Design review of a minibinder against a Streptomyces DUF4357 domain-containing protein

The binder covers a surface made mostly of loops on a DUF4357 domain-containing protein from Streptomyces. An arginine-rich turn between strands lies on one side. Next to it runs a loop that offers backbone hydrogen-bonding groups and an isoleucine side chain, followed by a short helix.

Target sequence: MRRRRAPNATPGPAVPHGPLGGLLQAGLLSASTELTFHQRRANRRGRAVITAEDRLIVDGHASPSPSPSKAAEAITGNVINGWTLWHLPDGRTLDGLRREHQRDDPHN

The starting design is a helical minibinder of 80 residues: SEEERRFRALRREMAILLRMGRRAAREGNARRLQSYYDNGEALFDSADFPGSPRLRRLKARLERRFFREMDRLKAELAAQ

Here is the predicted structure of the unmutated complex.
């Protein structure tokens, strides 16, 4: 018994919807990238992995975090700007990567 | 220059965090004060001025001032 179905095929991979989406789509950031931070004054470290769905999987936490700031909050218990806190393996922050993306756009 | 623009932005962000930290301390809100402290640490750790030894020295001075004041606020709050 086949109902009149809307085409439910979403061709190709889903477009990421979170705050890292533009970097993922531009190829400047990839799924499985490891992010780290070190709060020297609190002697606290964090590690997370970016998913293809623009989420962060924080070490020691089962639920994916929806943003870099929420991922940081999951570890620190405080509201922190994750764009300045999280570092890529090459040492750049997420904000640093975002600034380079903007520099590659001569219209800005 | 680009680095001088970034340095001015760093000073502005520092000033905001200090203002908000002082307010949190007056309100007895240790958790919020700690959040501004943590944001300041991330802000200064991310600030880099590879093209200017002068800006690196100025940044180090600002950083010392920021954390001296934040430590004072935390101590003041803890003494209440």
């Amino acid at each position: 018994m086949r109902r009149r179905r809307a085409p439910n095929a979403t061709p190709g991979p889903a477009v990421p919807h979170g705050p890292l989406g533009g970097l993922l789509q531009a190829g400047l950031l990839s799924a499985s990238t490891e992010l780290t931070f070190h709060q020297r004054r609190a002697n606290r470290r964090g590690r997370a992995v970016i998913t293809a769905e623009d989420r962060l999987i924080v070490d020691g936490h089962a639920s994916p975090s929806p943003s870099p700031s929420k991922a940081a909050e999951a570890i620190t218990g405080n509201v922190i700007n994750g764009w300045t806190l999280w570092h890529l393996p090459d040492g750049r922050t997420l904000d640093g990567l975002r600034r380079e993306h903007q520099r590659d756009d001569p219209h800005n | 220059s680009e680095e001088e623009r970034r340095f001015r932005a760093l000073r502005r962000e520092m000033a905001i965090l200090l203002r908000m930290g002082r307010r949190a301390a007056r309100e007895g809100n240790a958790r919020r004060l700690q959040s501004y402290y943590d944001n300041g640490e991330a802000l200064f750790d991310s600030a880099d001025f590879p093209g200017s030894p002068r800006l690196r020295r100025l940044k180090a001075r600002l950083e010392r001032r920021f954390f001296r004041e934040m430590d004072r606020l935390k101590a003041e709050l803890a003494a209440q």

All structures and binding outcomes described here come from computational prediction, and none is measured.

In the starting design, the binder's second helix makes most of the contacts. Binder Arg31, Ser35, Asp38 and Asn39 follow the target loop from Gly77 to Asn81, and binder Ala42 rests on target Thr84 and Leu85. Binder Tyr37 and Glu41, together with Phe67 from the third helix, meet target Arg41. On the first helix, binder Glu2 pairs with target Arg103, and binder Arg6 lies near the like charge of target Arg99. Each mutant is made from and compared with the reference, meaning the best design up to that point.

Mutant 1. Asp38Trp and Asn39Val, both on the second helix, are predicted to weaken binding greatly. In the reference, binder Asp38 hydrogen-bonds to target Asn78, binder Asn39 bonds to the backbone of target Val79 and Asn81, and both lie against target Ile80. The mutant has no reliable placement on the target. Valine cannot make side-chain hydrogen bonds and tryptophan is much bulkier than aspartate, so either could disrupt this close polar fit.

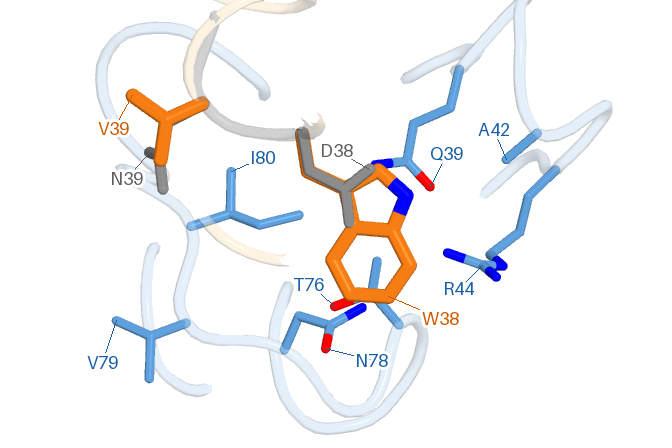
Asp38Trp and Asn39Val are overlaid on the reference pose near target Asn78, Val79 and Ile80, with old side chains in gray, new ones in orange and target residues in blue. Each close-up shows one of several predicted models, with close polar atoms joined by dashes; a bond that most other predictions lack is treated as absent in the text.

Mutant 2. With Tyr37Phe, Ala42Arg and Phe67Leu, predicted binding is much weaker. Binder Tyr37 and Phe67 normally press against target Arg41, while binder Ala42 sits on target Thr84 and Leu85. How the mutant would dock is uncertain. A long, charged arginine seems ill suited to the space an alanine fills, although the altered aromatic residues may also contribute.

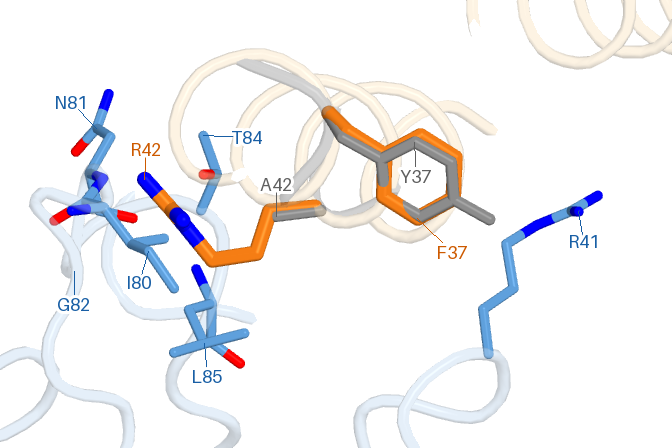
Ala42Arg and Tyr37Phe are superimposed on the reference pose beside target Arg41, Thr84 and Leu85.

Mutant 3. Ala42Gln alone is predicted to impair binding severely. The methyl group that fits against target Thr84 and Leu85 gives way to a longer, polar side chain, and no dependable bound arrangement emerges. The likely explanation is that this spot has little room, which would also fit the result with arginine in mutant 2.

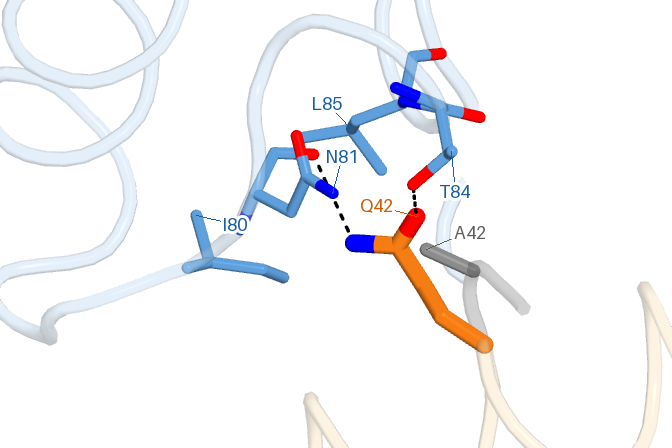
Ala42Gln is shown with target Ile80, Asn81, Thr84 and Leu85.

Mutant 4. Ala25Val on the first helix and Gln34Glu on the second are predicted to strengthen binding. Binder position 25 has no lasting contact with the target in either form, and position 34 only grazes target Asn78 before and after. Added negative charge may suit an arginine-rich surface, but the contacts do not explain the gain or show which substitution supplies it. Both are carried into the new reference.

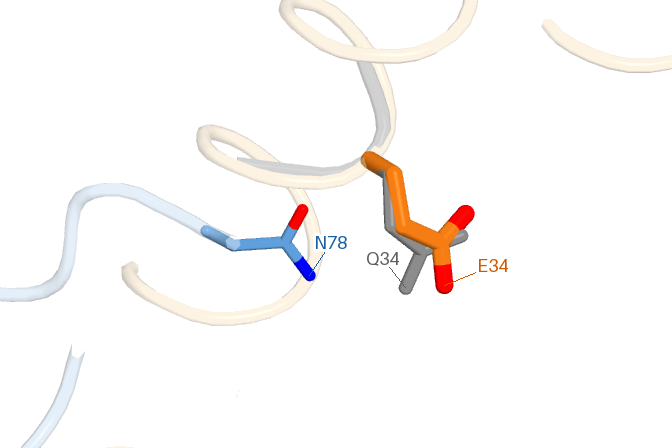
Gln34Glu is shown beside target Asn78.

Mutant 5. The modelled interaction gets far weaker with Asp38Arg and Glu41Ala. In the reference, binder Asp38 forms a salt bridge with target Arg44 in addition to its contacts with target Asn78 and Ile80. Binder Glu41 lies against target Gln39 and Arg41 and hydrogen-bonds to the backbone of target Arg40 and Arg41. The mutant cannot be placed with confidence, plausibly because one substitution brings positive charge toward an arginine and the other removes the carboxylate that holds the turn.

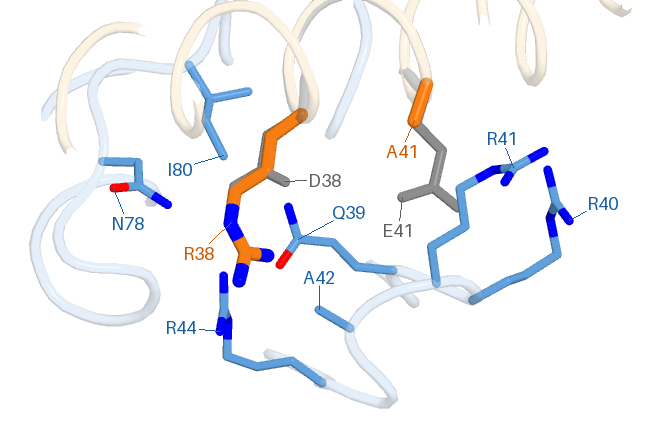
Asp38Arg and Glu41Ala are laid onto the reference pose near target Arg40, Arg41, Arg44 and Asn78.

Mutant 6. Glu34Leu with Asp38Asn is predicted to weaken binding sharply. Binder Glu34 only brushes target Asn78, whereas binder Asp38 engages target Arg44, Asn78 and Ile80. The mutant's position on the target is unresolved. Asparagine keeps roughly the shape of aspartate, which suggests that charge matters here, but both substitutions remove an acid and their effects cannot be separated.

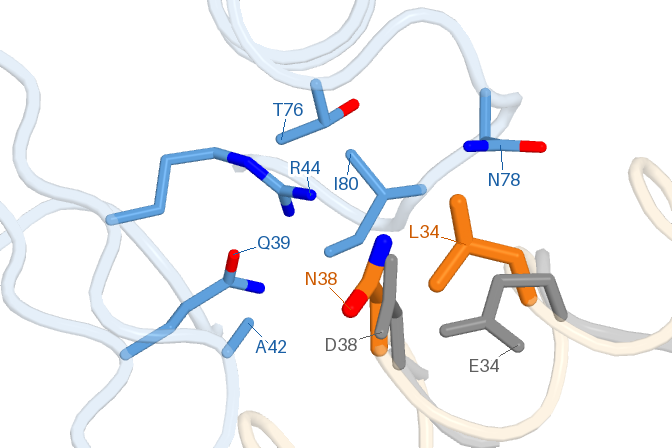
Asp38Asn and Glu34Leu appear with target Gln39, Arg44, Asn78 and Ile80.

Mutant 7. Predicted binding is far weaker for Asp38Arg, Asn39Pro and Ser46Arg together. No trustworthy pose is found, so any explanation rests on the reference contacts. Arginine at binder position 38 reverses the charge facing target Arg44. Proline cannot reproduce the bonds from binder Asn39 to the backbone of target Val79 and Asn81, and it may distort the helix. Binder Ser46 only skims target Thr84 and Thr93, so its share is unclear.

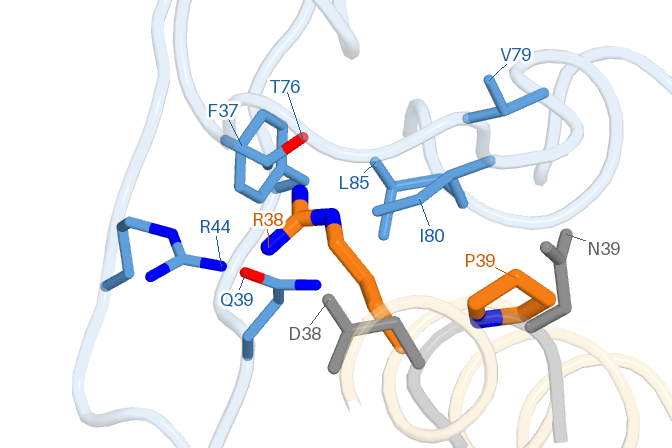
Asp38Arg and Asn39Pro are overlaid on the reference pose with target Arg44, Val79 and Ile80.

Mutant 8. Gly51Asn, in the binder loop after the second helix, is predicted to improve binding. Neither residue makes a steady contact with the target, although binder Ser35 now settles against target Val79. The effect is presumably indirect, perhaps through the loop's influence on how the helices sit. This mutant becomes the reference.

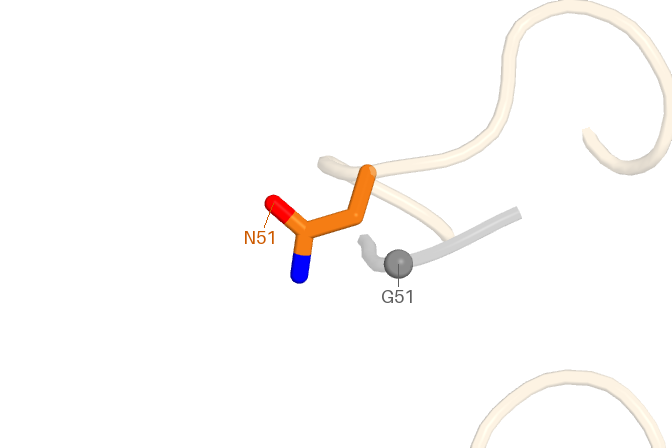
Gly51Asn is shown with no target residue near enough to draw.

Mutant 9. Glu34Ser and Glu41Asp leave predicted binding essentially unchanged. Binder Ser34 hydrogen-bonds to target Asn78, where the glutamate simply rests against it. The shorter binder Asp41 keeps the packing and salt bridge with target Arg41 but loses the backbone hydrogen bonds and the contact with target Gln39. On the third helix, binder Glu63 switches its salt bridge from target Arg40 to Arg41. Gains and losses may roughly cancel, and neither substitution is kept.

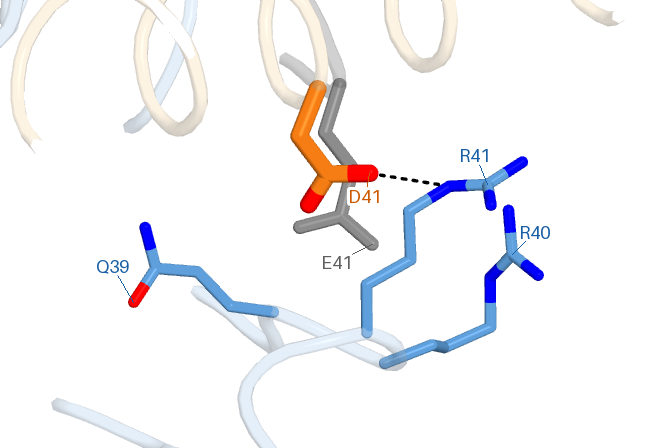
Glu41Asp is shown with target Gln39, Arg40 and Arg41.

Mutant 10. Glu13Gln and Gly21Ala on the first helix, with Asn29Asp in the following loop, are predicted to impair binding greatly. None of these positions holds a contact with the target before or after, and the only visible loss is the packing of binder Ser35 against target Val79. The contacts do not account for so large an effect.

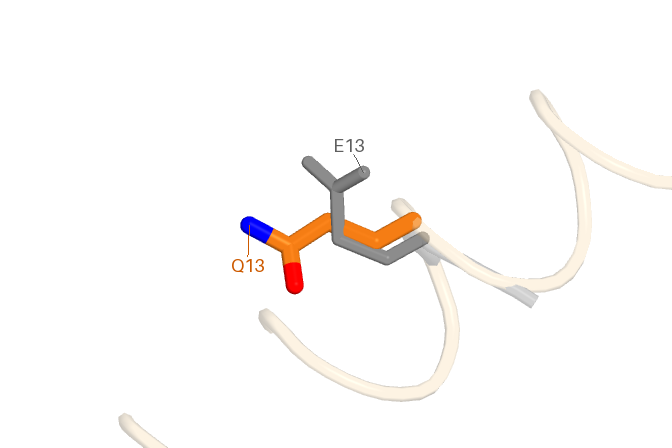
Glu13Gln is shown with no target residue within drawing distance.

Mutant 11. With Arg31Lys and Phe44Ile on the second helix and Leu58Glu on the third, the modelled interaction gets stronger. Binder Arg31 has only slight contact with target Gly77 and Asn78 in the reference, whereas Lys31 hydrogen-bonds to the Gly77 backbone and to Asn78. Binder positions 44 and 58 have no regular target partner, and binder Glu41 loses its salt bridge with target Arg41. The shorter lysine may fit the loop better, though its contribution is not isolated. All three substitutions enter the reference.

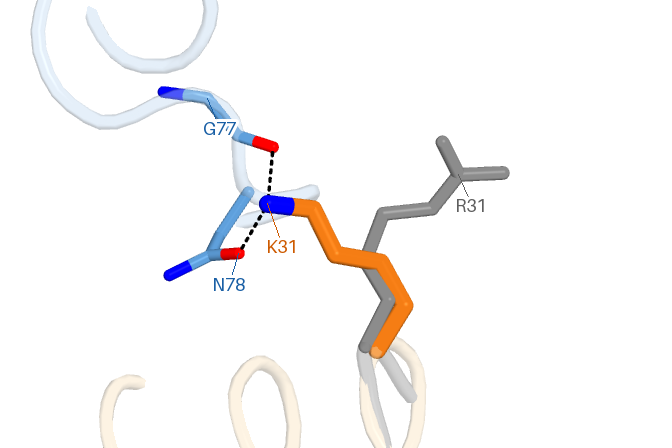
Arg31Lys is shown next to target Gly77 and Asn78.

Mutant 12. Asp38Arg, Asn39Leu and Glu41Arg make predicted binding much weaker. In the reference, binder Asp38 hydrogen-bonds to target Gln39 and Asn78, while binder Asn39 and Glu41 hold the backbone of the target's loop and turn, respectively. The mutant has no convincing docked position. Leucine has no polar side-chain group, and the new arginines probably meet repulsion from the basic surface.

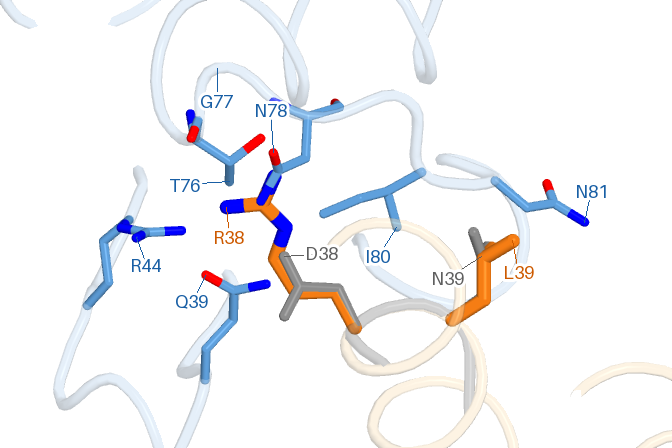
Asn39Leu and Asp38Arg are superimposed on the reference pose near target Gln39, Arg44, Asn78, Ile80 and Asn81.

Mutant 13. Tyr37Thr on the second helix and Asp48Val in the following loop are predicted to strengthen binding. Binder Tyr37 lies against target Arg41 and hydrogen-bonds to it, while Thr37 hardly reaches it. Binder position 48 makes no sustained target contact in either form. Elsewhere, binder Glu41 gains packing and a salt bridge with target Arg40, and binder Lys74 comes near the like charge of target Arg41. Removing the bulky ring may let the turn settle differently, although the loop substitution could also matter. Both are kept in the new reference.

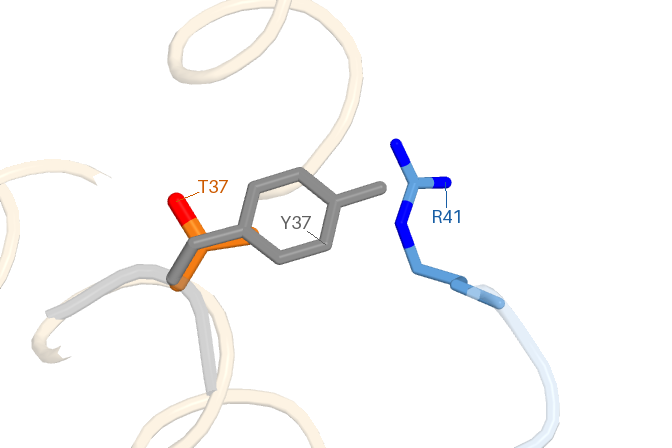
Tyr37Thr is shown beside target Arg41.

Mutant 14. Ser35Asn and Phe67Glu are predicted to weaken binding by a wide margin. Binder Ser35 normally hydrogen-bonds to the backbone of target Val79, and binder Phe67 supports target Arg41. The mutant's binding geometry is uncertain. Asparagine may be too long for the serine's bond, or glutamate, despite its complementary charge, may be a poor replacement for a flat ring against the arginine.

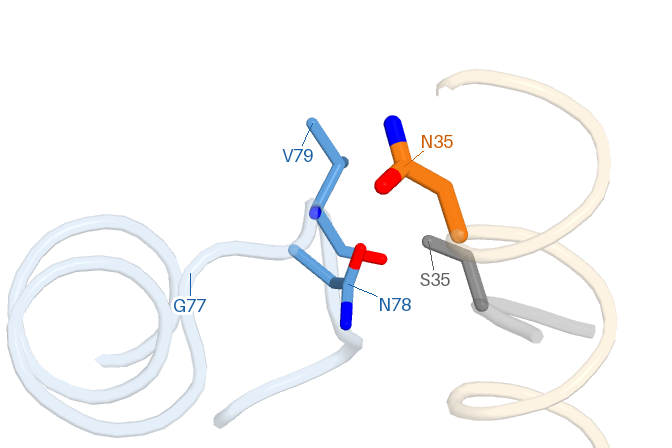
Ser35Asn appears with target Gly77, Asn78 and Val79.

Mutant 15. Glu34Gln and Asn51Gly, which restore two starting residues, make the modelled interaction far weaker. Binder position 34 still only grazes target Asn78, and position 51 remains without a steady partner. Binder Asp38, however, trades its hydrogen bond with target Gln39 for one involving backbone and stops resting on target Ile80, while binder Glu41 loses its packing against target Arg40. The result agrees with mutants 4 and 8 and suggests that peripheral residues influence how the central ones sit.

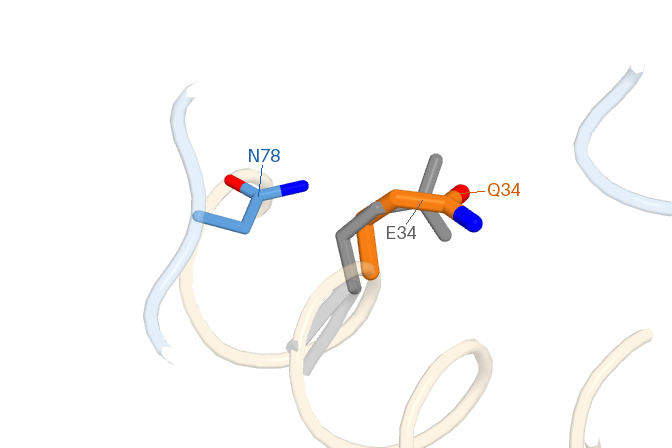
Glu34Gln is shown next to target Asn78.

Mutant 16. For Glu34Gln with Glu41Asp, predicted binding is much weaker. Binder position 34 keeps its marginal contact with target Asn78, but binder Asp41 scarcely reaches target Gln39, Arg40 and Arg41, which the glutamate engages closely. Hydrogen bonds from binder Lys31 to target Asn78 and from binder Asp38 to target Gln39 disappear, as does the salt bridge from binder Glu63 to target Arg40. Because Asp41 is tolerated in mutant 9, its shorter reach is not a full explanation. Gln34, shared with mutant 15, or the changed reference may make the difference.

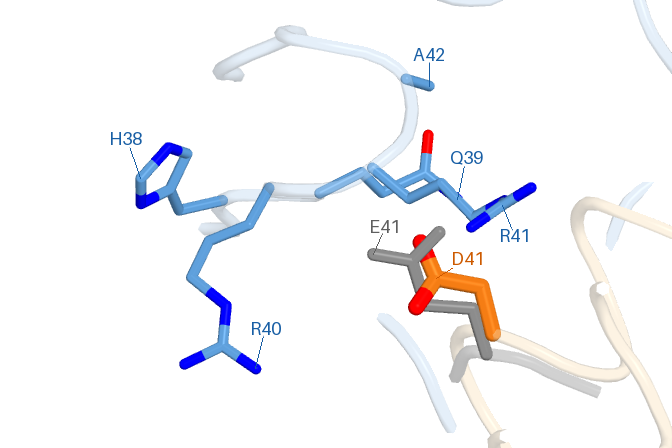
Glu41Asp is shown with the target stretch from His38 to Ala42.

The best design overall is mutant 13: SEEERRFRALRREMAILLRMGRRAVREGNAKRLESYTDNGEALIDSAVFPNSPRLRREKARLERRFFREMDRLKAELAAQ

It carries Ala25Val, Arg31Lys, Gln34Glu, Tyr37Thr, Phe44Ile, Asp48Val, Gly51Asn and Leu58Glu. Its predicted binding is far stronger than that of the starting design, and its interface is modelled with confidence.

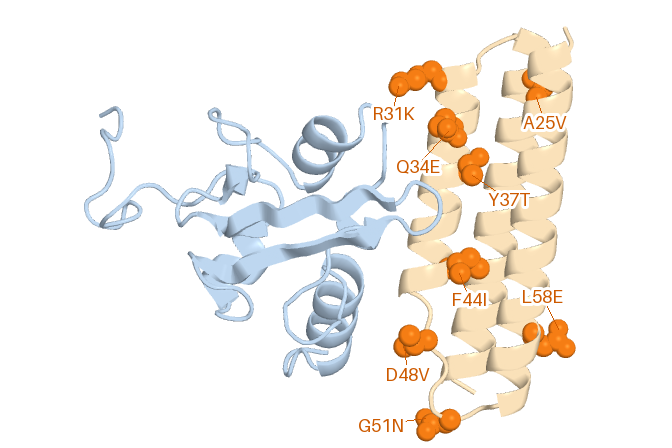
The whole final complex is shown with the target in pale blue, the binder in pale orange and the side chains that differ from the start as orange spheres.

Against this target, the predictions favor a helix that lays polar side chains along the loop from Gly77 to Asn81. Binder Lys31, Ser35 and Asn39 hydrogen-bond to that loop's backbone. Binder Asp38 bonds to target Gln39 and Asn78 and joins binder Asn39 against target Ile80. Binder position 42, facing target Thr84 and Leu85, appears to need a small side chain such as alanine.

Around the target's arginines, the predictions favor acids and an aromatic ring. Binder Glu41 holds the backbone of the turn and, along with binder Asp45 and Glu63, pairs with target Arg40. Binder Phe67 and Asp71 meet target Arg41, and a second ring at binder position 37 seems unnecessary. Outside the central contacts, the predictions favor binder Asn51 and, less directly, glutamate over glutamine at position 34.

The substitutions to avoid, on these predictions, are those that add bulk at binder position 42, remove or reverse the charge at 38 or 41, or put a nonpolar residue at 39. Only the first of these is tested alone, so the others are inferred from combined substitutions. Binder Ser35 and Phe67 are also safer left in place, and positions away from the target deserve care, since changes there can weaken predicted binding greatly.